Engineer: The target is a putative acetyltransferase from Alphaproteobacteria: MPEIRKARKDDLVDLMEIWRRSVRATHDFLSESDFRAIEAAVAGSYLPEARLWVAVDGRDSPLAFMGLTAAHIDSLFVDPDARGKGLGAQLVAHARQVAGRRLTLEVNEQNEQALGFYQKMGFAVTGRSPRDGDGRPYPLLHMSLRAP

The starting design is a 90-residue minibinder: SETPLEELARLRRRAESGEPLSVEELRRIARRLVEILRRHADDPEVRQAIYEIMYYLKEKYGREFQNDPELKHLWAYFFFHFYFAAQAQD

Folding the sequences together gives this model.
Amino acid sequence: MPEIRKARKDDLVDLMEIWRRSVRATHDFLSESDFRAIEAAVAGSYLPEARLWVAVDGRDSPLAFMGLTAAHIDSLFVDPDARGKGLGAQLVAHARQVAGRRLTLEVNEQNEQALGFYQKMGFAVTGRSPRDGDGRPYPLLHMSLRAP
Amino acid sequence: SETPLEELARLRRRAESGEPLSVEELRRIARRLVEILRRHADDPEVRQAIYEIMYYLKEKYGREFQNDPELKHLWAYFFFHFYFAAQAQD
Repeated sequence: MPEIRKARKDDLVDLMEIWRRSVRATHDFLSESDFRAIEAAVAGSYLPEARLWVAVDGRDSPLAFMGLTAAHIDSLFVDPDARGKGLGAQLVAHARQVAGRRLTLEVNEQNEQALGFYQKMGFAVTGRSPRDGDGRPYPLLHMSLRAP
Repeated sequence: SETPLEELARLRRRAESGEPLSVEELRRIARRLVEILRRHADDPEVRQAIYEIMYYLKEKYGREFQNDPELKHLWAYFFFHFYFAAQAQD
């Protein structure tokens, strides 16, 4: 079984690659310019400062990671080659263990696979960040885990 | 003491007052918004209030957010929290 541990500085290159590969596989609705802007923000601003948990294989190599701020999952990414192994569910279970029973997150509405995953985990949609002509092209669904 | 929502309401009133914010005031407000987000990221009402203020500031002061290194950094951190959600895999 994969181990979950806190991220270290020497993980960040691997985590960035997990992010790139995962987003390319699941967020085909992103324009290239949006992808590059978000990539720069993840590498330069998010990963260095986020509170990250990493799922690793038997050689301590990252397979997936989760950002967890208070009880909010701000990121959860699984390497495409590590799919089908329950890593997402393990990370959500870890989040509940360390941050408590009222988890929240947001998912891009266009990411149907992630939405289905979180609904299966017991999250319910609690809101939506709509677009009203303000220039945000990618609506978000707000989700909350109902206890227990 | 002031609740997070009371502080956000005050920051919103300052931002939307019609009087221009200096770059220093923008930095202070954006920093405070990120600080509140880090402590209350799981409160949807707090998240929504932060989103509305930050989006208003970015729209009105787009040049400052593009040109000032700290504002650019704070916007990038904010943007990730409100643009990308967790990916989940089976």

How does it sit?

Analyst: Mainly through helix 5 and the tail after it. Binder F80 rests on target V42, Y46 and S75, and binder F84 among target W19, H27, L30, I38 and F77. From helix 3, binder R47 forms a salt bridge with target E106. All structures and outcomes here are computed predictions, untested by experiment.

Engineer: What do R38L in helix 2 and D90N at the tail's end do?

Analyst: The prediction is about level, so the start remains the parent sequence. L38 removes a positive charge near target R51 and leans on target T69, while the backbone hydrogen bond from binder position 90 moves from target G86 to G84. Easing that repulsion brings no evident benefit in this pair.

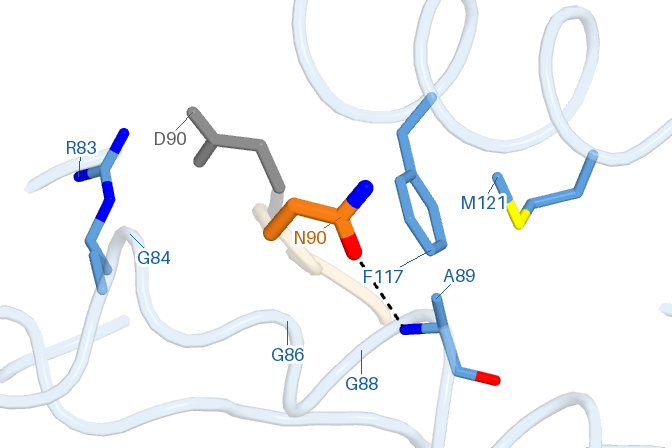
D90N near target R83, G84 and G86, with the old side chain gray, the new one orange and target residues blue. Here and below, any dashes link polar atoms that lie close in one sampled model; some don't hold up in repeat predictions, and the text doesn't count them.

Engineer: And R38V with A88R in the tail?

Analyst: Again there is no real change, and neither is kept. V38 also reaches target T69. R88 holds target F117 but loses the alanine's contact with Y118. Binder H81 gains a backbone hydrogen bond to target H72 as binder A86 loses one to target E106, so the changes may cancel.

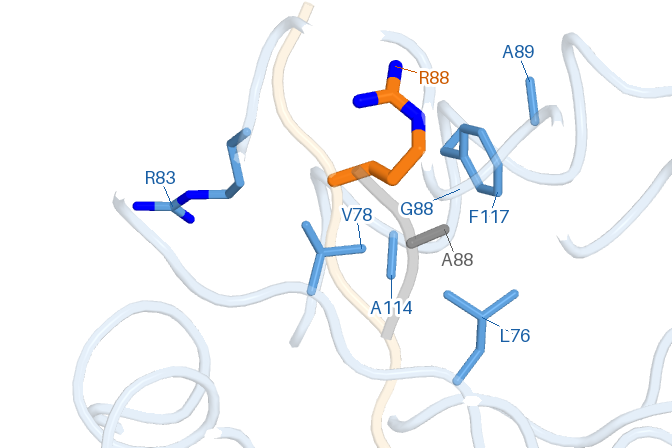
A88R near target L76, V78 and F117.

Engineer: What about Q89N and D90V, both in the tail?

Analyst: The modelled interface improves, and this becomes the parent sequence. N89 loses the glutamine's hydrogen bond to target R83 but still touches it and adds T26. V90 trades a backbone bond to target G86 for packing against V78 and F117. Those hydrophobic neighbours plausibly suit valine better than aspartate, though the two mutations cannot be separated.

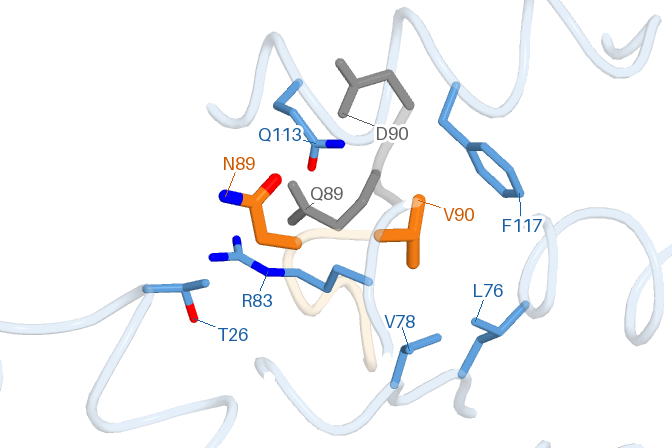
Q89N and D90V with target T26, V78, R83 and F117, the old binder overlaid on the new pose.

Engineer: How do R39H in helix 2 and D42H in the following loop fare?

Analyst: They roughly tie with the parent sequence, which stands. Position 39 only grazes target A70 either way. H42 hydrogen bonds to the backbone of target A71 and touches T104, but gives up the aspartate's contact with target H72, apparently an even exchange.

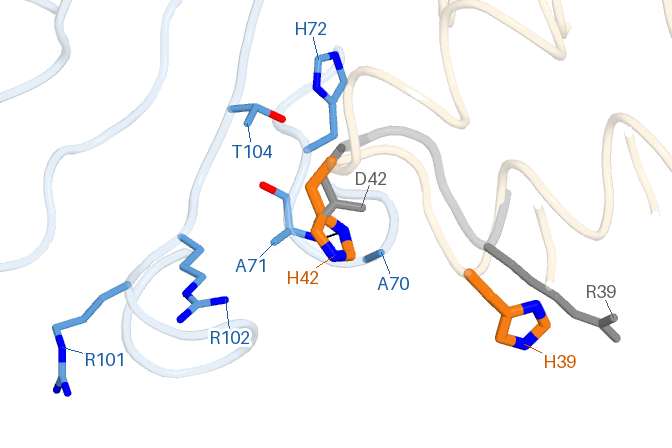
D42H and R39H near target A70, A71, H72 and T104.

Engineer: Take R38Y, with R47W and Y51K in helix 3 and A86L in helix 5.

Analyst: That is a large predicted loss, and all are dropped. The binder can no longer be placed reliably, so only the old contacts offer clues. Tryptophan cannot keep R47's salt bridge to target E106, and leucine may be too bulky where A86 lies against target S75, L76 and F77. No single mutation can be blamed.

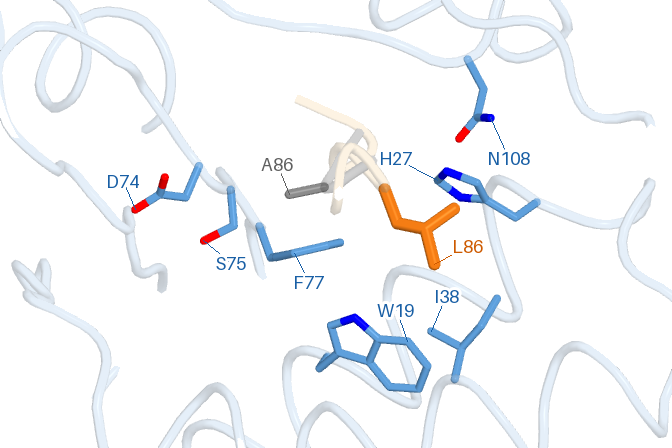
A86L with target D74, S75, F77 and N108.

Engineer: What comes of E59R in helix 3 and A85G in helix 5?

Analyst: The variant comes out ahead in the prediction, and both carry forward. Position 59 has no lasting target contact in either form. A85 brushes target F77 and E106, and G85 brushes D74 and E106. Binder H73 gains a backbone hydrogen bond to target S45, but the mutated residues' own contacts do not explain the result.

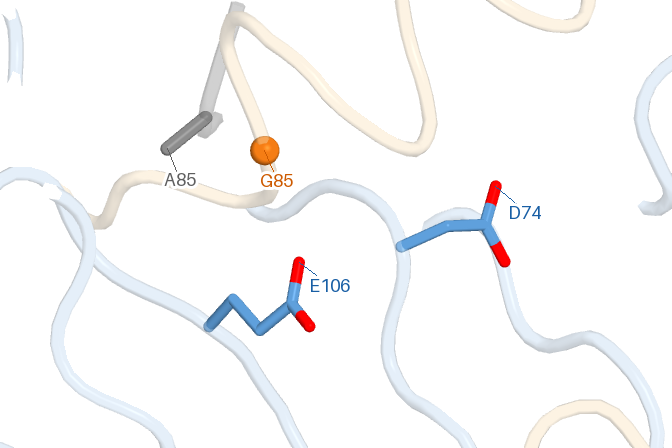
A85G beside target D74 and E106.

Engineer: And Y51R with Y55G, both in helix 3?

Analyst: This is a predicted gain, and both join the parent sequence. The tyrosines give up their packing on target R131 and G133. G55 makes no stable contact, while R51 forms a salt bridge with target E106. Another positive charge by that glutamate may outweigh the lost packing, although removing Y55 could also contribute.

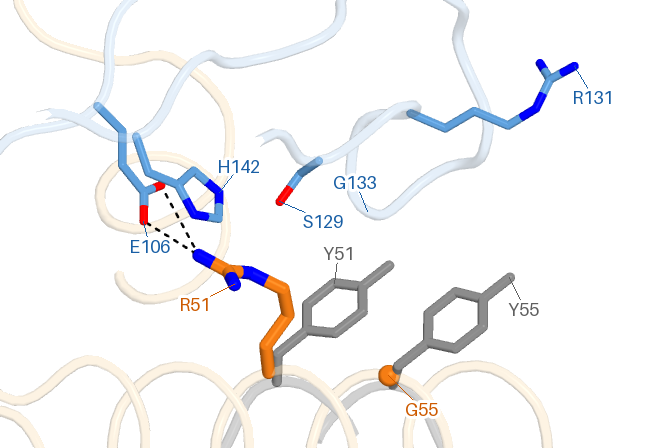
Y51R and Y55G with target E106, R131 and G133.

Engineer: What happens with A76G, F79E and Q87F in helix 5, plus N89F?

Analyst: The modelled interface improves, and all four are kept. G76 loosens the alanine's contact with target A41. Position 79 goes from a ring against target D132 to a glutamate paired with target R136. F87 gives up the glutamine's hydrogen bonds and lies against target H27, N108 and Y138. F89 loses the asparagine's bonds to target R83 and Q113, but spreads over S22, T26, P80 and R83, its backbone bonding to target strand residues L76 and V78. Charge pairing, aromatic packing and backbone pairing could each help.

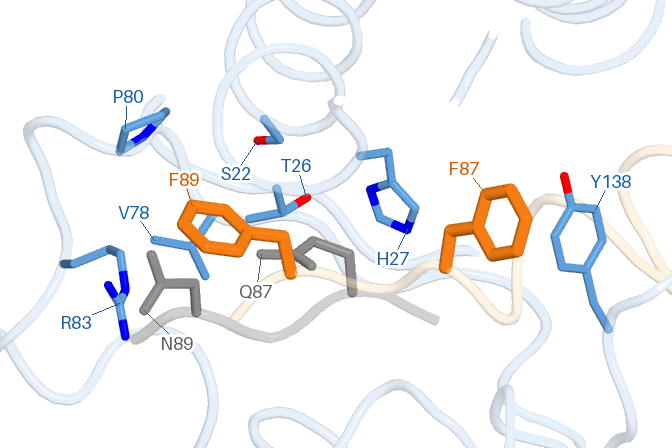
Q87F and N89F with target T26, H27, P80, R83 and Y138, the old binder overlaid on the new pose.

Engineer: How about Y83I and F84M in helix 5?

Analyst: They come out behind in the prediction and are not kept. I83 leaves the tyrosine's partner, target L140, for I38 and D132. M84 keeps target I38 and adds W19, V23 and H27. Touching more residues does not help here, perhaps because rigid aromatic rings fill this surface better.

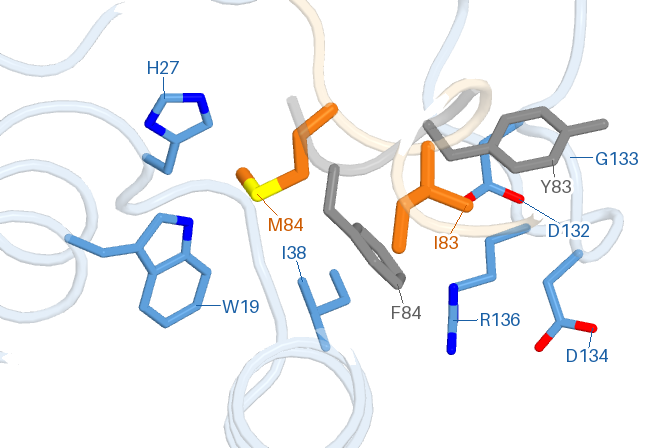
F84M and Y83I with target W19, H27, I38 and D132.

Engineer: And F82S with F87S, in the same helix?

Analyst: The modelled interface deteriorates, so the parent sequence stays. S87 hydrogen bonds to target N111 and the backbone of L76 and F77, but the ring's packing on target H27, N108 and Y138 is gone. That may be the cost, though F82S could share in it despite only skimming target E106 and L140 before and after.

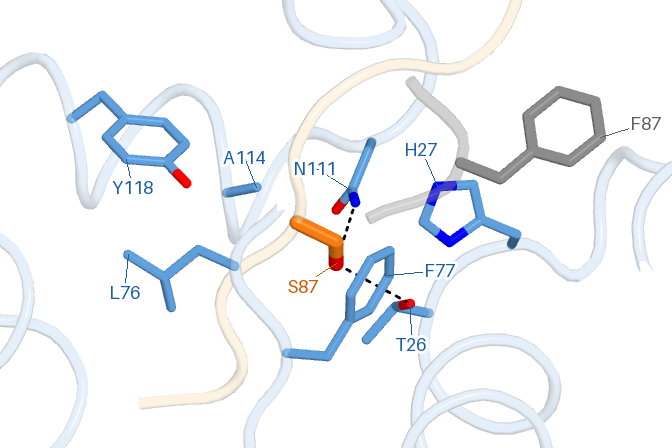
F87S with target H27, L76, F77 and N111, the old binder overlaid on the new pose.

Engineer: What does R14L in helix 1 do together with F84M?

Analyst: It gives a predicted loss, and both are dropped. Position 14 makes no consistent target contact, and M84 rests on target I38 just as the phenylalanine does. The contacts leave this unexplained. Methionine's flexibility may cost something, or R14L may affect the binder's own fold.

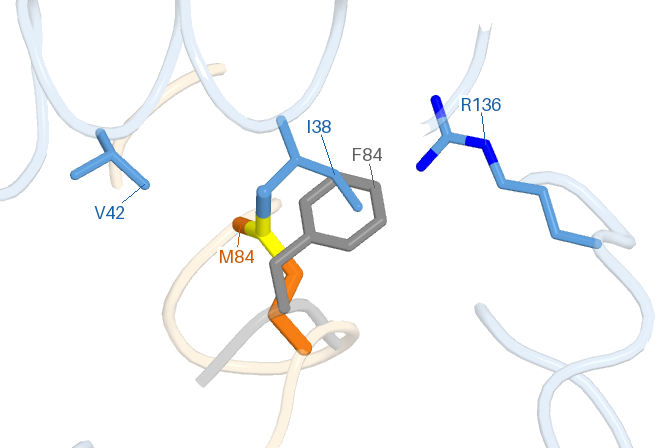
F84M near target I38, V42 and R136.

Engineer: What about R38K and R39K?

Analyst: The prediction hardly moves, and the arginines stay. In the parent sequence, R38 now forms a salt bridge with target E49 and lies on T69, and lysine does both. Position 39 still grazes target A70. Either positive side chain seems to serve.

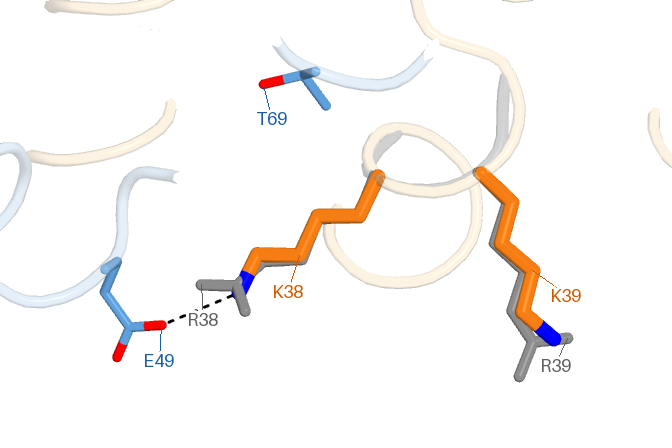
R38K and R39K with target E49 and T69.

Engineer: Consider E79N, F80W and H81N in helix 5, with F89M.

Analyst: The variant falls far behind in the prediction and is discarded. The pose shifts. N79 swaps the salt bridge with target R136 for a hydrogen bond to D134. W80 keeps most of its neighbours but loses target W19, and N81 lacks the histidine's packing on target T69 and D74. M89 scarcely reaches target R83 and Q113, and the backbone bonds to L76 and V78 vanish. Several anchors seem to weaken together, so their separate costs are unknown.

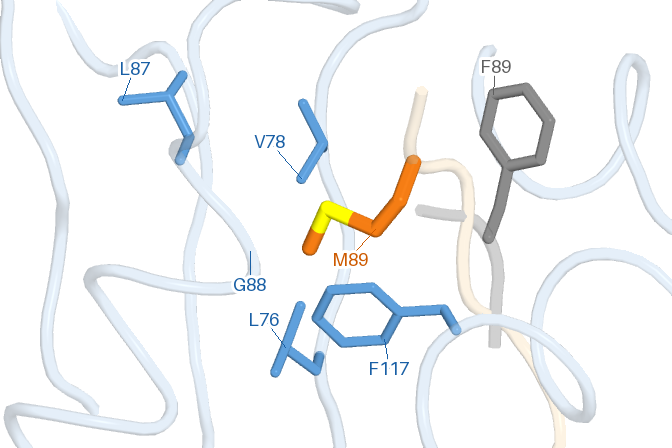
F89M with target L76, V78 and F117, the old binder overlaid on the new pose.

Engineer: And L37Y in helix 2 with F84M?

Analyst: The result is a predicted loss, leaving the parent sequence unchanged. Y37 sits more fully on target T69 than leucine does, and M84 touches target W19 as well as I38, but binder F87 loses target N108. Every variant carrying F84M falls behind, which suggests a preference for phenylalanine, although that mutation never appears alone.

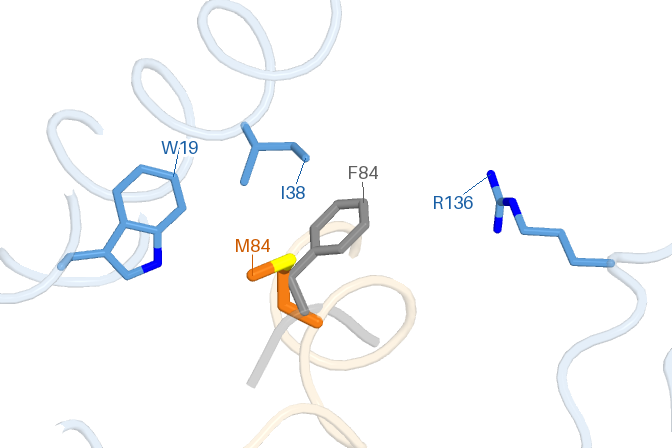
F84M with target W19, I38 and R136.

Engineer: How does R38K with F82S do?

Analyst: The modelled interface deteriorates sharply, and neither is kept. K38 retains the salt bridge to target E49 but loses T69, and binder D42 loses target T104. Position 82 remains at the fringe of target E106 and L140. These small changes hardly explain so large a drop. Since R38K is tolerated alongside R39K and both F82S variants fall behind, F82S is the likelier cause, perhaps because the ring supports the binder's own structure.

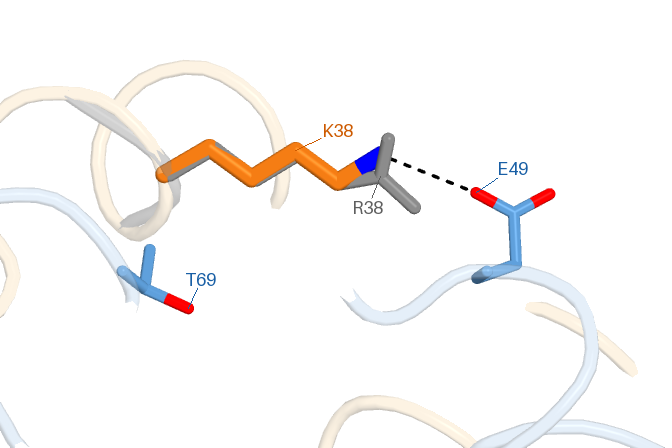
R38K beside target E49 and T69.

Engineer: What about E79S and A86Y?

Analyst: That pair comes out behind in the prediction and is dropped. S79 loses the salt bridge to target R136 and finds no regular partner. A86 fits against target V107 and N108 with a backbone bond to N108, whereas Y86 lies on target D74 and E106 without that bond. Lost charge, added bulk or both could be responsible.

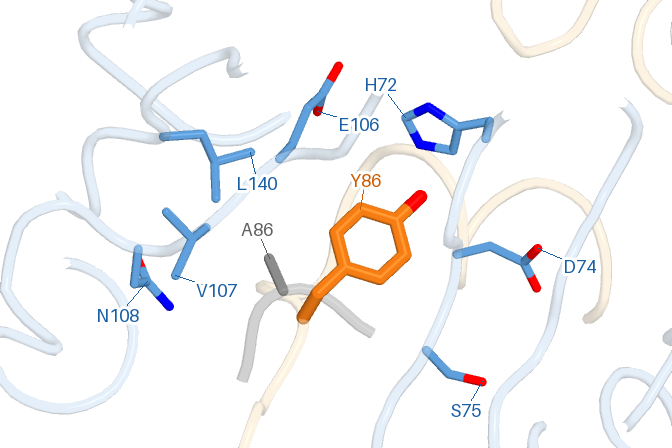
A86Y with target D74, E106, V107 and N108.

Engineer: Which design is best overall?

Analyst: The one carrying Y51R, Y55G, E59R, A76G, F79E, A85G, Q87F, Q89F and D90V relative to the start. It comes out far ahead of the start in the prediction, with a confidently modelled interface. Its sequence is: SETPLEELARLRRRAESGEPLSVEELRRIARRLVEILRRHADDPEVRQAIREIMGYLKRKYGREFQNDPELKHLWGYFEFHFYFGAFAFV

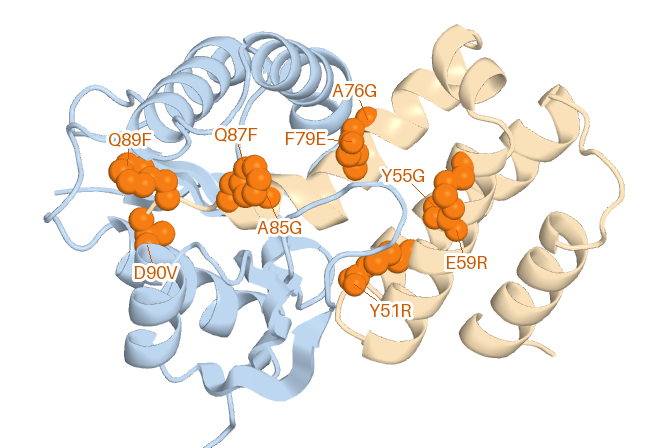
The whole final complex, with the target pale blue, the binder pale orange and side chains that differ from the start as orange spheres.

Engineer: So what does this target want from a binder?

Analyst: The predictions favor hydrophobic packing from helix 5 and the tail: binder F80 against target W19, V42, Y46 and F77, binder F84 on target I38, binder F87 on target H27 and Y138, and binder V90 on target L76 and F117. Binder F89 combines an aromatic side chain with backbone bonds to the target strand at L76 and V78. A small residue at binder position 86 appears to let the backbone reach target N108.

Around that core they favor complementary charges: binder R47 and R51 at target E106, binder E79 at target R136, and arginine or lysine at binder position 38 by target E49. They disfavor variants that enlarge A86, remove E79's charge or replace the binder's aromatic residues in helix 5 and the tail, even F82, which hardly meets the target. Because the mutations come in groups, each preference at a single position remains an inference.